The target is a bacterial GAF domain-containing protein.

Target sequence: MTVYERDYQAVAMALAEVRGNRHRRMGEVCDVLWRFFRDEGVSWVGFYEKDDEADQMSLVCSRNKPACSPIELRGVCGMCWKKKRSIIVNDVHNLGEHYIACDPKDKSEIVLPMFESDGSCYGVLDLDSHDRNAFYEHDVIELRRLMESTAISWPSSHIPALIY

Starting nanobody binder, numbered sequentially along its chain: ELQLVESGGGLVQAGGSLTVSCAASGDSVDDYRDGWSRQAPGKERELVAEILRVGTTFYADTVKGRFTISRDNAKNTLYLQMNSLKPEDTAMYYCAATSSNGVDDAEHWGQGTQVTVSG

Co-folded model of the target and the binder:
């Protein structure tokens, strides 16, 4: 079993001067996370936002392919948005009816909710891996801090991820 | 539409230095992920350097420590400074700029400039 040790300090430093509106900041985060972690078990990174008028989420930006948009709320991203809670999927085959096969090589996933100032969840950060068990609670902690420091998510209290 | 034109290629002795340039027009190069790729005869095109919109740079292992990518936003120009050149660096060098504002990335490529390292 490979255990990935991701250098979040280096990522935070690379993003220290990130600017622009929220969608620009999301794109910069995708670029940096991809470049730093593509050799650390990350096969895909992207942001989804909940559509106002439909039961679906739309891709805002991503790195690597394939990229699916829109996506149904029954999947992990929809579940994260509904529950307002980070999710670690150690093996996508544990998902049952919540499994959505965008890239058939994906085996594990981590999803974080993105918050507005009123505590509502407007979207999610999603990272995939071609490896099982590629994501850990430490990734939730560091990614949440990064989303707050880049002003993509309003600060929230840490709650342990749901595990699948 | 963004247009990219490379220049500065040529013949250089092993151990020497050369700077290639990529002039952009039609849009601002600082709104893109920019990079230099190269293709030697009989080989696949290889990304050698990238500069992100936030200014962070990345290099292929084969050129790390020898090549430096930079971007001059006032001149709308991308540069690749190549030092300690080796015959293995002989290739056609292409600049590229990729917009990444959604699901549909668009890549813009120049025509290329030849770098030949002798000795």
């Amino acid at each position: 079993m490979t255990v990935y040790e991701r250098d979040y300090q280096a990522v935070a430093m690379a993003l220290a001067e990130v600017r622009g509106n929220r969608h620009r900041r999301m794109g910069e985060v995708c670029d940096v996370l991809w470049r730093f972690f593509r050799d650390e078990g990350v096969s895909w990174v992207g942001f989804y936002e909940k559509d106002d008028e439909a039961d679906q989420m739309s891709l805002v930006c991503s790195r690597n392919k394939p990229a699916c948009s829109p996506i149904e709320l029954r999947g992990v991203c929809g579940m994260c948005w509904k529950k307002k809670r980070s999710i670690i999927v150690n093996d996508v085959h544990n998902l049952g009816e919540h499994y959505i096969a965008c890239d058939p090589k994906d085996k594990s996933e981590i999803v974080l909710p993105m918050f507005e100032s009123d505590g509502s969840c407007y979207g999610v950060l999603d990272l995939d891996s071609h490896d099982r068990n590629a994501f850990y609670e430490h990734d939730v902690i560091e990614l949440r801090r990064l989303m707050e420091s880049t002003a993509i998510s309003w600060p929230s209290s840490h709650i342990p991820a749901l595990i699948y | 539409e963004l247009q990219l034109v490379e220049s500065g290629g040529g013949l250089v002795q092993a151990g020497g230095s050369l700077t290639v340039s990529c002039a952009a027009s039609g849009d601002s190069v600082d709104d893109y992920r920019d990079g230099w790729s190269r293709q030697a005869p009989g080989k696949e095109r290889e990304l050698v350097a990238e500069i992100l919109r936030v200014g962070t740079t990345f290099y292929a292992d084969t050129v790390k420590g020898r090549f430096t990518i930079s971007r001059d936003n006032a001149k709308n120009t991308l540069y690749l400074q190549m030092n300690s050149l080796k015959p293995e660096d002989t290739a056609m060098y292409y600049c590229a700029a990729t917009s990444s504002n959604g699901v549909d990335d668009a890549e813009h490529w120049g025509q290329g400039t030849q770098v030949t390292v002798s000795g």

Every structure and binding outcome here is computed rather than measured, so read each as a prediction.

Q: The binder's Asp31, in CDR1, forms a salt bridge with target Arg24, while Ala106, in CDR3, has no lasting contact with the target. What happens when Asp31→Asn and Ala106→Tyr are made together?

A: The variant is predicted to bind more tightly and becomes the running best. Asn31 hydrogen-bonds to target Arg24, and Tyr106 finds no steady partner. Elsewhere, binder Asp104 gains packing and a salt bridge with target Arg63, plus a hydrogen bond to the backbone of target Asn64, while binder Arg33 stops packing against the target's Asp31. The new CDR3 contacts may account for the gain, but neither edit can be credited alone.

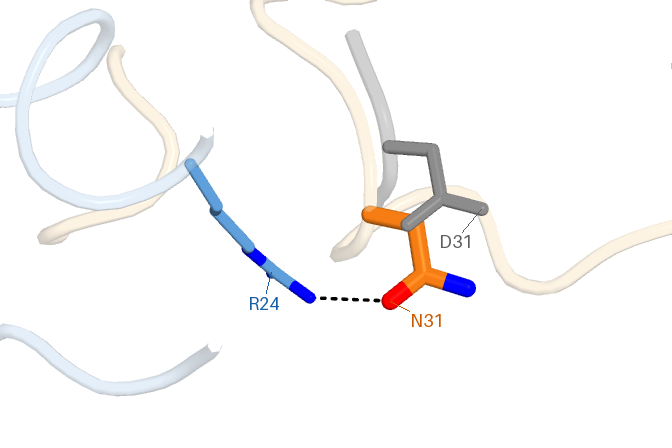
The Asp31→Asn edit beside target Arg24, with the old side chain gray, the new one orange and the target blue. Throughout, dashed lines are the polar contacts of just the one model drawn; the text counts only contacts that most of the models share.

Q: Binder Thr56, in CDR2, only grazes target Ala14 and Phe36. What does Thr56→Phe do?

A: It is predicted to bind about as tightly as the running best, so the edit is not kept. Phe56 does rest against both nonpolar target residues, but the added contact brings no clear benefit in this variant.

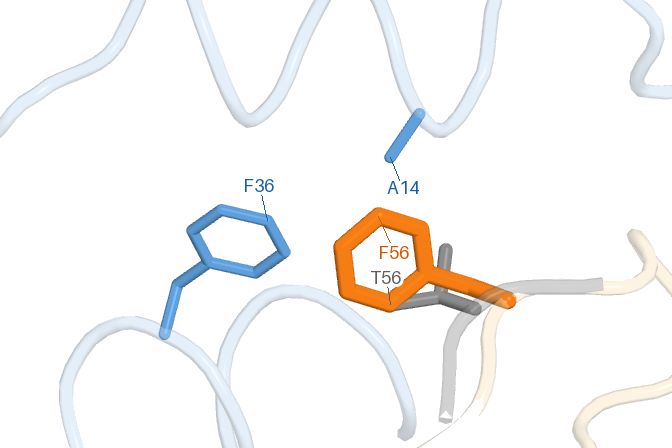
Thr56→Phe with target Ala14 and Phe36.

Q: Leu52, in the binder's CDR2, lies against Asp31 and Val32 on a target helix. How does Leu52→Tyr fare?

A: This variant is predicted to bind far more weakly, and Leu52 stays. No reliable bound arrangement emerges, so the new contacts are unknown. A plausible reason is that a broad, rigid ring cannot fit where leucine meets the helix.

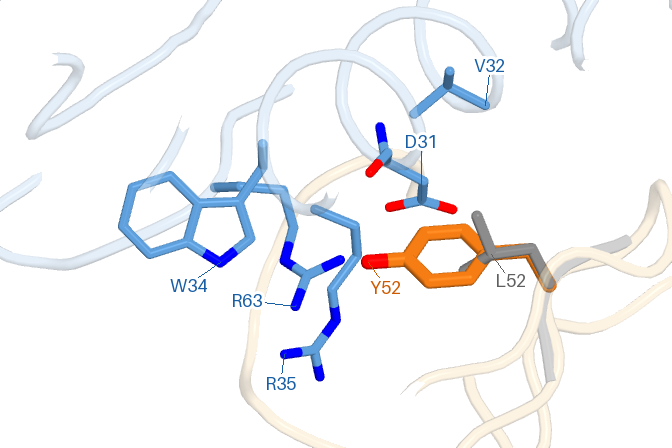
Leu52→Tyr laid onto the earlier design's pose, with target Asp31, Val32, Trp34, Arg35 and Arg63.

Q: One of those neighbors of binder Leu52, target Asp31, is acidic. What about Leu52→Arg?

A: The prediction is that it binds far more weakly, with no dependable placement on the target, and the edit is dropped. Arginine could in principle pair with the aspartate, but target Arg35 and Arg63 are also nearby. Taken with the tyrosine result, this suggests a site suited to a compact nonpolar side chain.

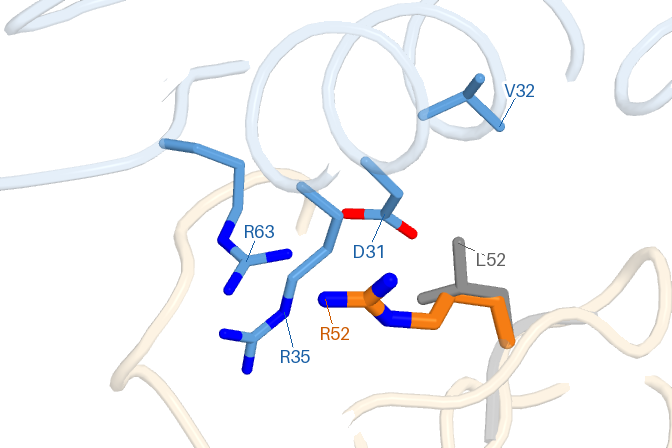
Leu52→Arg laid onto the earlier design's pose, with target Asp31, Val32, Arg35 and Arg63.

Q: Binder Glu50, in CDR2, makes salt bridges with target Arg35 and Arg63. What follows from Glu50→Arg?

A: The variant is predicted to bind far more weakly, so Glu50 is retained. The modelled complex is too uncertain to read, but reversing the charge probably turns attraction to those arginines into repulsion.

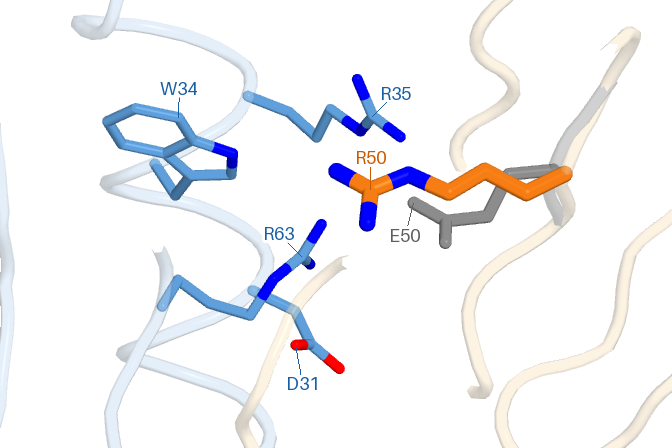
Glu50→Arg superimposed on the earlier design's pose, with target Asp31, Trp34, Arg35 and Arg63.

Q: Binder Arg33, in CDR1, forms a salt bridge with target Asp31 and also sits near the like charge of target Arg63. Which way does Arg33→Phe tip the balance?

A: With phenylalanine, the binder is predicted to bind far more weakly, and the edit is set aside. No convincing complex forms in the model. The pairing with target Asp31 likely matters more than any relief gained by separating the positive charges.

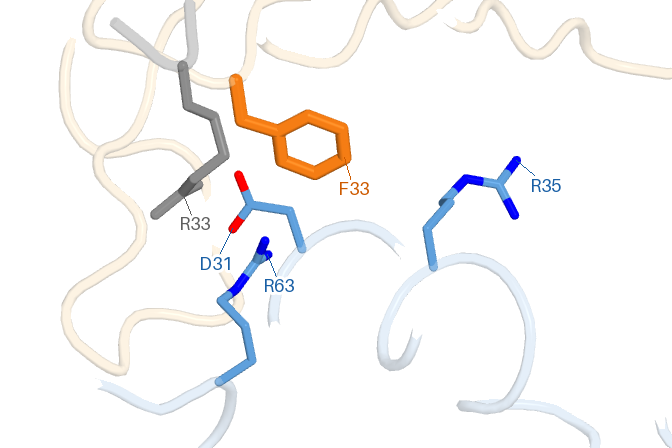
Arg33→Phe with target Asp31, Arg35 and Arg63.

Q: In CDR3, binder Asp104 nestles against target Arg63 and Asn64, with a salt bridge to the former and a hydrogen bond to the latter's backbone. What is the effect of Asp104→Trp?

A: It is predicted to bind more weakly, and the running best stands. Trp104 lies against target Asn64 and Lys65 but makes neither polar link. Binder Asp30 picks up a salt bridge with target Arg19 and a backbone hydrogen bond to target Arg24, yet these gains apparently fall short of replacing what the small acid supplies.

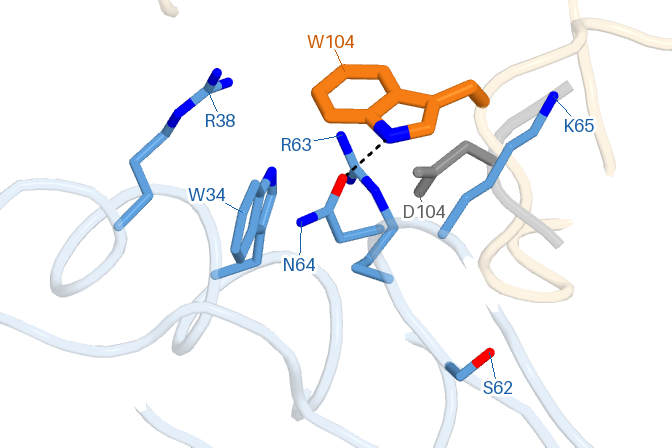
Asp104→Trp among target residues including Ser62, Arg63, Asn64 and Lys65.

Q: Binder Arg53, in CDR2, packs against target Glu28 and forms a salt bridge with it, close to the positive charge of target Arg24. How does Arg53→Trp compare?

A: The variant is predicted to bind more weakly and is not carried forward. Trp53 settles against target Val18 and Arg19 instead. Binder Asn31 gains a backbone hydrogen bond to target Arg24, but binder Leu52 loses its packing against target Val32. The ring seems a poorer match than flexible, positive arginine for the acidic side of this helix.

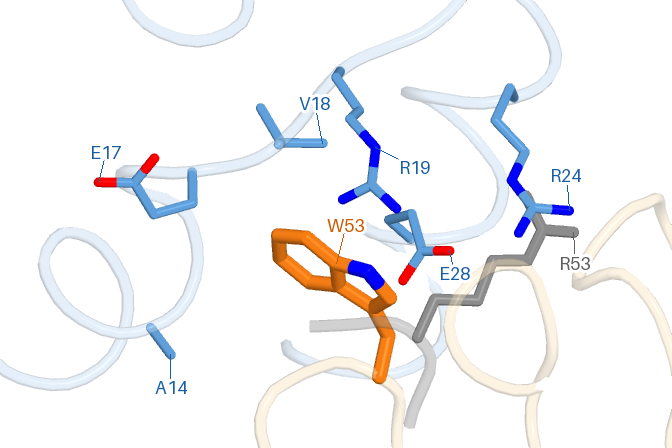
Arg53→Trp with target residues including Val18, Arg19, Arg24 and Glu28.

Q: Gly102, in the binder's CDR3, shares a backbone-to-backbone hydrogen bond with Ser62 on a target strand. What does Gly102→Pro bring?

A: This variant is predicted to bind far more tightly, and it becomes the running best. Pro102 keeps that bond, adds further hydrogen bonding from its backbone to target Ser62, and presses against target Leu59. Proline restricts the backbone where glycine leaves it free, so it may hold the loop in a shape that fits the strand while also offering nonpolar surface. The gain comes even though binder Arg53 loses its salt bridge with target Glu28.

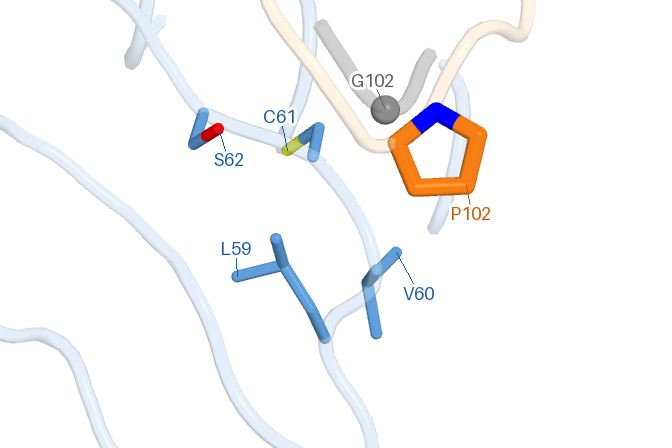
Gly102→Pro with target Leu59, Val60, Cys61 and Ser62.

Q: With Pro102 in place, binder Asp104 still pairs with target Arg63 and hydrogen-bonds to the backbone of target Asn64. What happens with Asp104→Glu?

A: It is predicted to bind far more weakly, so aspartate stays. Glu104 makes the same kinds of contact, and binder Arg53 regains its salt bridge with target Glu28, but binder Pro102 loses its backbone-to-backbone bond with target Ser62. The extra methylene may nudge the loop away from the strand, which would make length important here as well as charge.

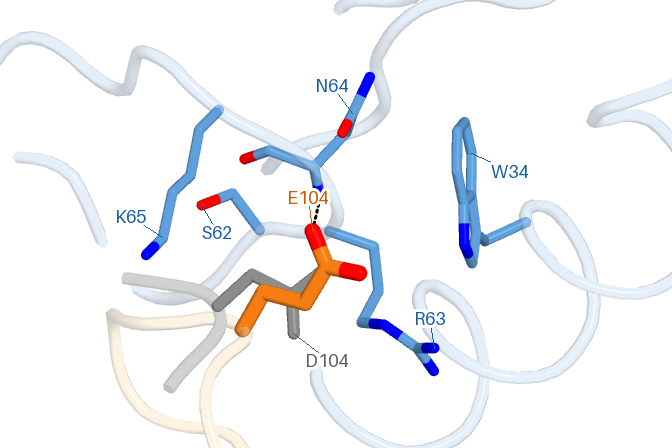
Asp104→Glu with target Trp34, Ser62, Arg63, Asn64 and Lys65.

Q: Binder Val54, in CDR2, makes light contact with target Ala14, Leu15, Glu28 and Val32. How does the design respond to Val54→Asn?

A: The variant is predicted to bind far more weakly and is discarded. Its position on the target is unresolved, and valine's slight contacts do not explain so large a loss. One possibility is that a polar amide gives up water in these mostly nonpolar surroundings without finding a partner.

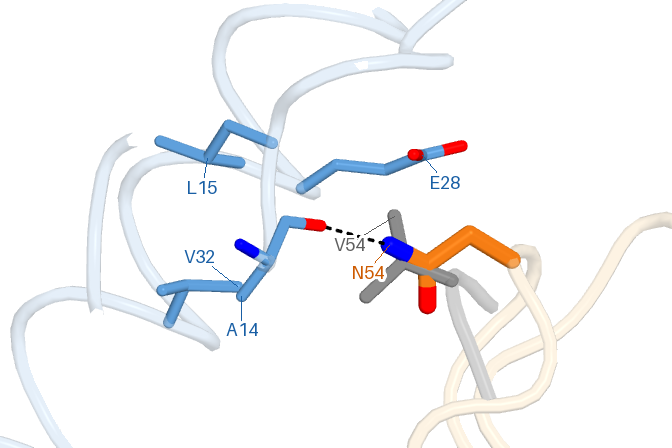
Val54→Asn with target Ala14, Leu15, Glu28 and Val32.

Q: Binder Arg33 pairs with target Asp31 and now also lies against target Arg63, while binder Asp105, in CDR3, forms a salt bridge with target Lys65. What do Arg33→Phe and Asp105→Tyr do together?

A: The combination is predicted to bind far more weakly, with no trustworthy bound structure, and neither edit is kept. Both remove a charge used in a salt bridge. Since Arg33→Phe alone causes a large loss in an earlier variant, this result says little about Asp105→Tyr itself.

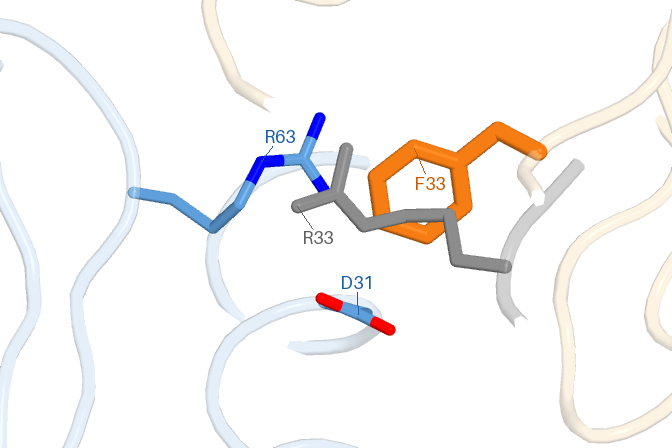
The Arg33→Phe edit of this pair, with target Asp31 and Arg63.

Q: Binder Arg33 contacts target Asp31 and Arg63, and binder Asp104 contacts target Arg63 and Asn64. What comes of combining Arg33→Trp with Asp104→Leu?

A: The running best holds, as this variant is predicted to bind far more weakly. It cannot be placed on the target with confidence. Hydrophobic side chains probably fail to replace the salt bridges on this charged patch, though the share of each edit is unknown.

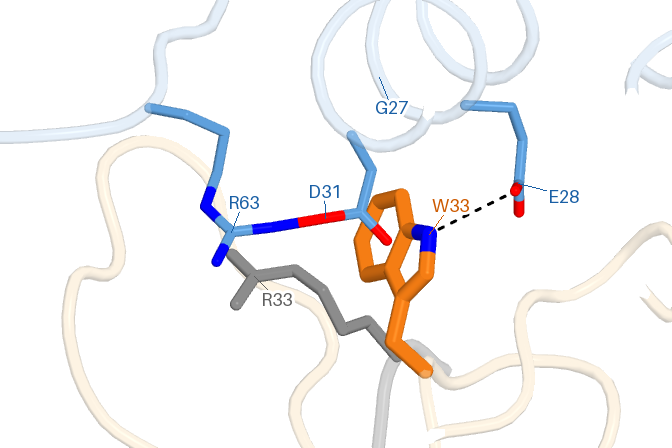
Arg33→Trp with target Gly27, Glu28, Asp31 and Arg63.

Q: In the running best, binder Arg53 rests against target Glu28, near target Arg24, and its salt bridge now goes to target Asp31. What does Arg53→Tyr do?

A: The tyrosine variant is predicted to bind far more weakly, and Arg53 remains. There is no well-defined complex to inspect. A hydroxyl can donate a hydrogen bond, but on a stiff, neutral ring it presumably cannot match arginine's reach and charge.

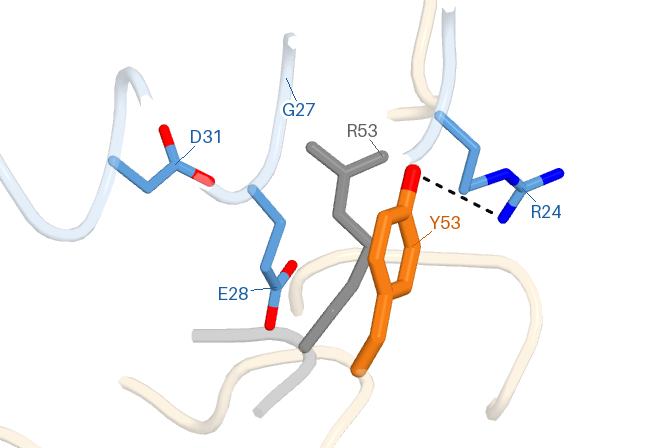
Arg53→Tyr with target Arg24, Gly27, Glu28 and Asp31.

Q: Take the same binder arginine, beside target Arg24, Glu28 and Asp31. How does Arg53→Phe turn out?

A: It too is predicted to bind far more weakly, lacks a credible binding mode and is left behind. Tryptophan, tyrosine and phenylalanine all lose to arginine, suggesting that a flexible positive side chain suits the target's nearby acids despite the closeness of its Arg24.

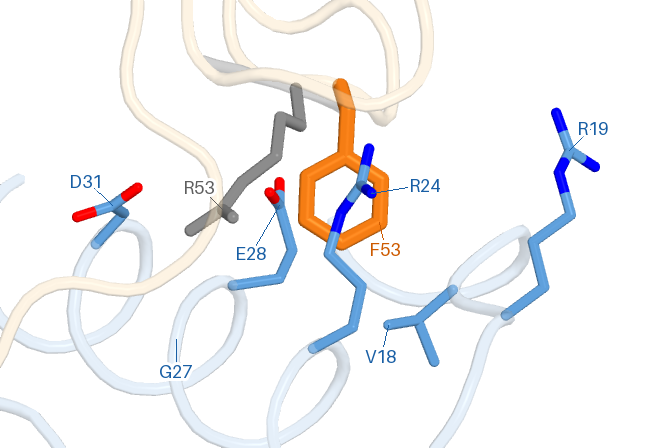
Arg53→Phe with target residues including Arg24, Gly27, Glu28 and Asp31.

Q: Binder Asp104 has its salt bridge with target Arg63 and its hydrogen bond to the backbone of target Asn64. What is the result of Asp104→Phe?

A: The variant is predicted to bind far more weakly and is not adopted. Phe104 makes no lasting contact with the target, although binder Arg53 recovers its salt bridge with target Glu28. As with tryptophan, the likely cost is the loss of the polar links that secure CDR3.

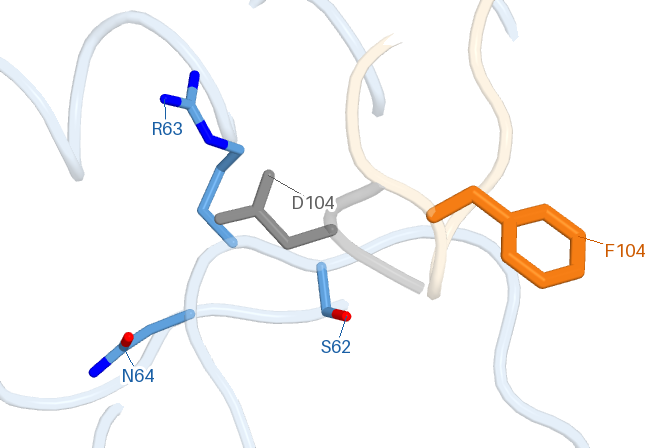
Asp104→Phe with target Ser62, Arg63 and Asn64.

Q: Binder Thr56 now sits against target Phe36. What does Thr56→Phe do in the design that carries Pro102?

A: Here it is predicted to bind more tightly, and the variant becomes the running best. Phe56 packs against target Ala14 and Phe36, a nonpolar surface suited to an aromatic ring. The same contacts appear in the earlier variant where this edit makes no clear difference, so they do not explain the change. Perhaps a steadier CDR3 lets the extra packing count.

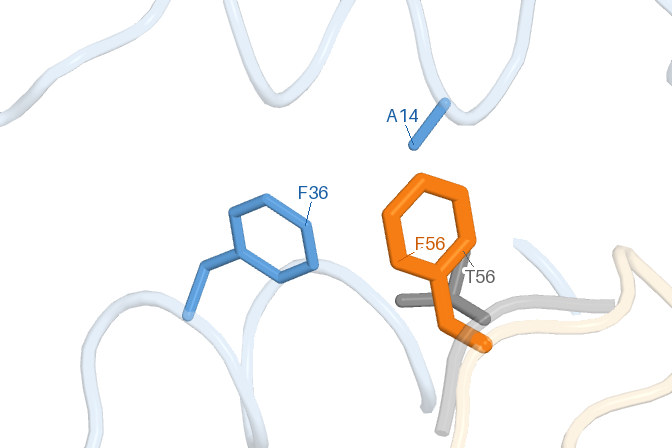
Thr56→Phe in the Pro102 design, with target Ala14 and Phe36.

Q: With Phe56 and Pro102 both present, binder Arg33 still pairs with target Asp31 and touches the like-charged target Arg63. How does Arg33→Phe fare in this setting?

A: Once again the variant is predicted to bind far more weakly, with no reliable bound arrangement, and Arg33 is kept. The gains elsewhere apparently cannot make up for losing its salt bridge.

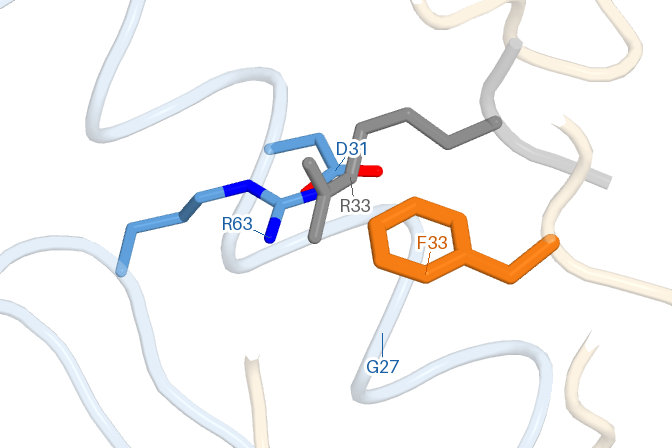
Arg33→Phe with target Gly27, Asp31 and Arg63.

The best design overall carries Asp31→Asn, Thr56→Phe, Gly102→Pro and Ala106→Tyr. It is predicted to bind far more tightly than the start, and its interface is modelled with confidence.

Final sequence: ELQLVESGGGLVQAGGSLTVSCAASGDSVDNYRDGWSRQAPGKERELVAEILRVGFTFYADTVKGRFTISRDNAKNTLYLQMNSLKPEDTAMYYCAATSSNPVDDYEHWGQGTQVTVSG

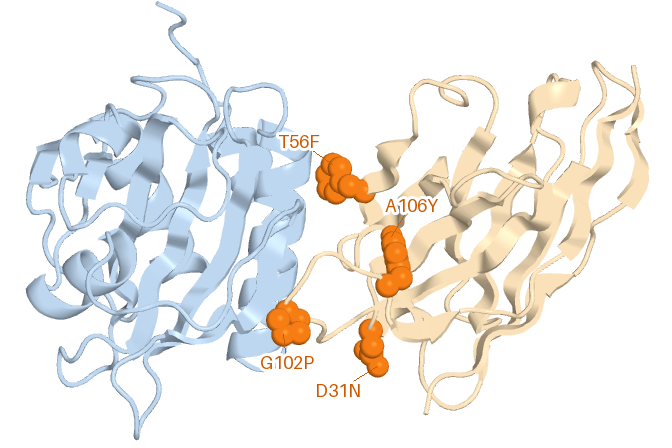
The whole final complex, with the target pale blue, the binder pale orange and the side chains that differ from the start shown as orange spheres.

What, then, does this target want from a binder? The predictions favor matched charges: binder Arg33 against target Asp31, binder Glu50 against target Arg35 and Arg63, and a short acid at binder position 104 that reaches both target Arg63 and the backbone of target Asn64. They also favor arginine at binder position 53, beside target Glu28, although its salt bridges shift between models and are absent from the final one. Binder Asp105 pairs with target Lys65, and binder Asp30 and Asn31 hydrogen-bond to target Arg24, but no variant tests these alone.

Around those charges, the predictions favor nonpolar side chains of fitting size. On the binder, that means leucine at 52 against the target helix, valine at 54, and phenylalanine at 56, which joins binder Phe58 on target Phe36 and helps in the design that has Pro102. Proline at 102 suits the target strand at Leu59 and Ser62.

They disfavor aromatic rings at binder positions 33, 53 and 104, tyrosine or arginine at 52, a polar amide at 54, and a reversed charge at 50. Even lengthening Asp104 to glutamate is best avoided, since the modelled interface appears to depend on where a charge sits as well as on its sign.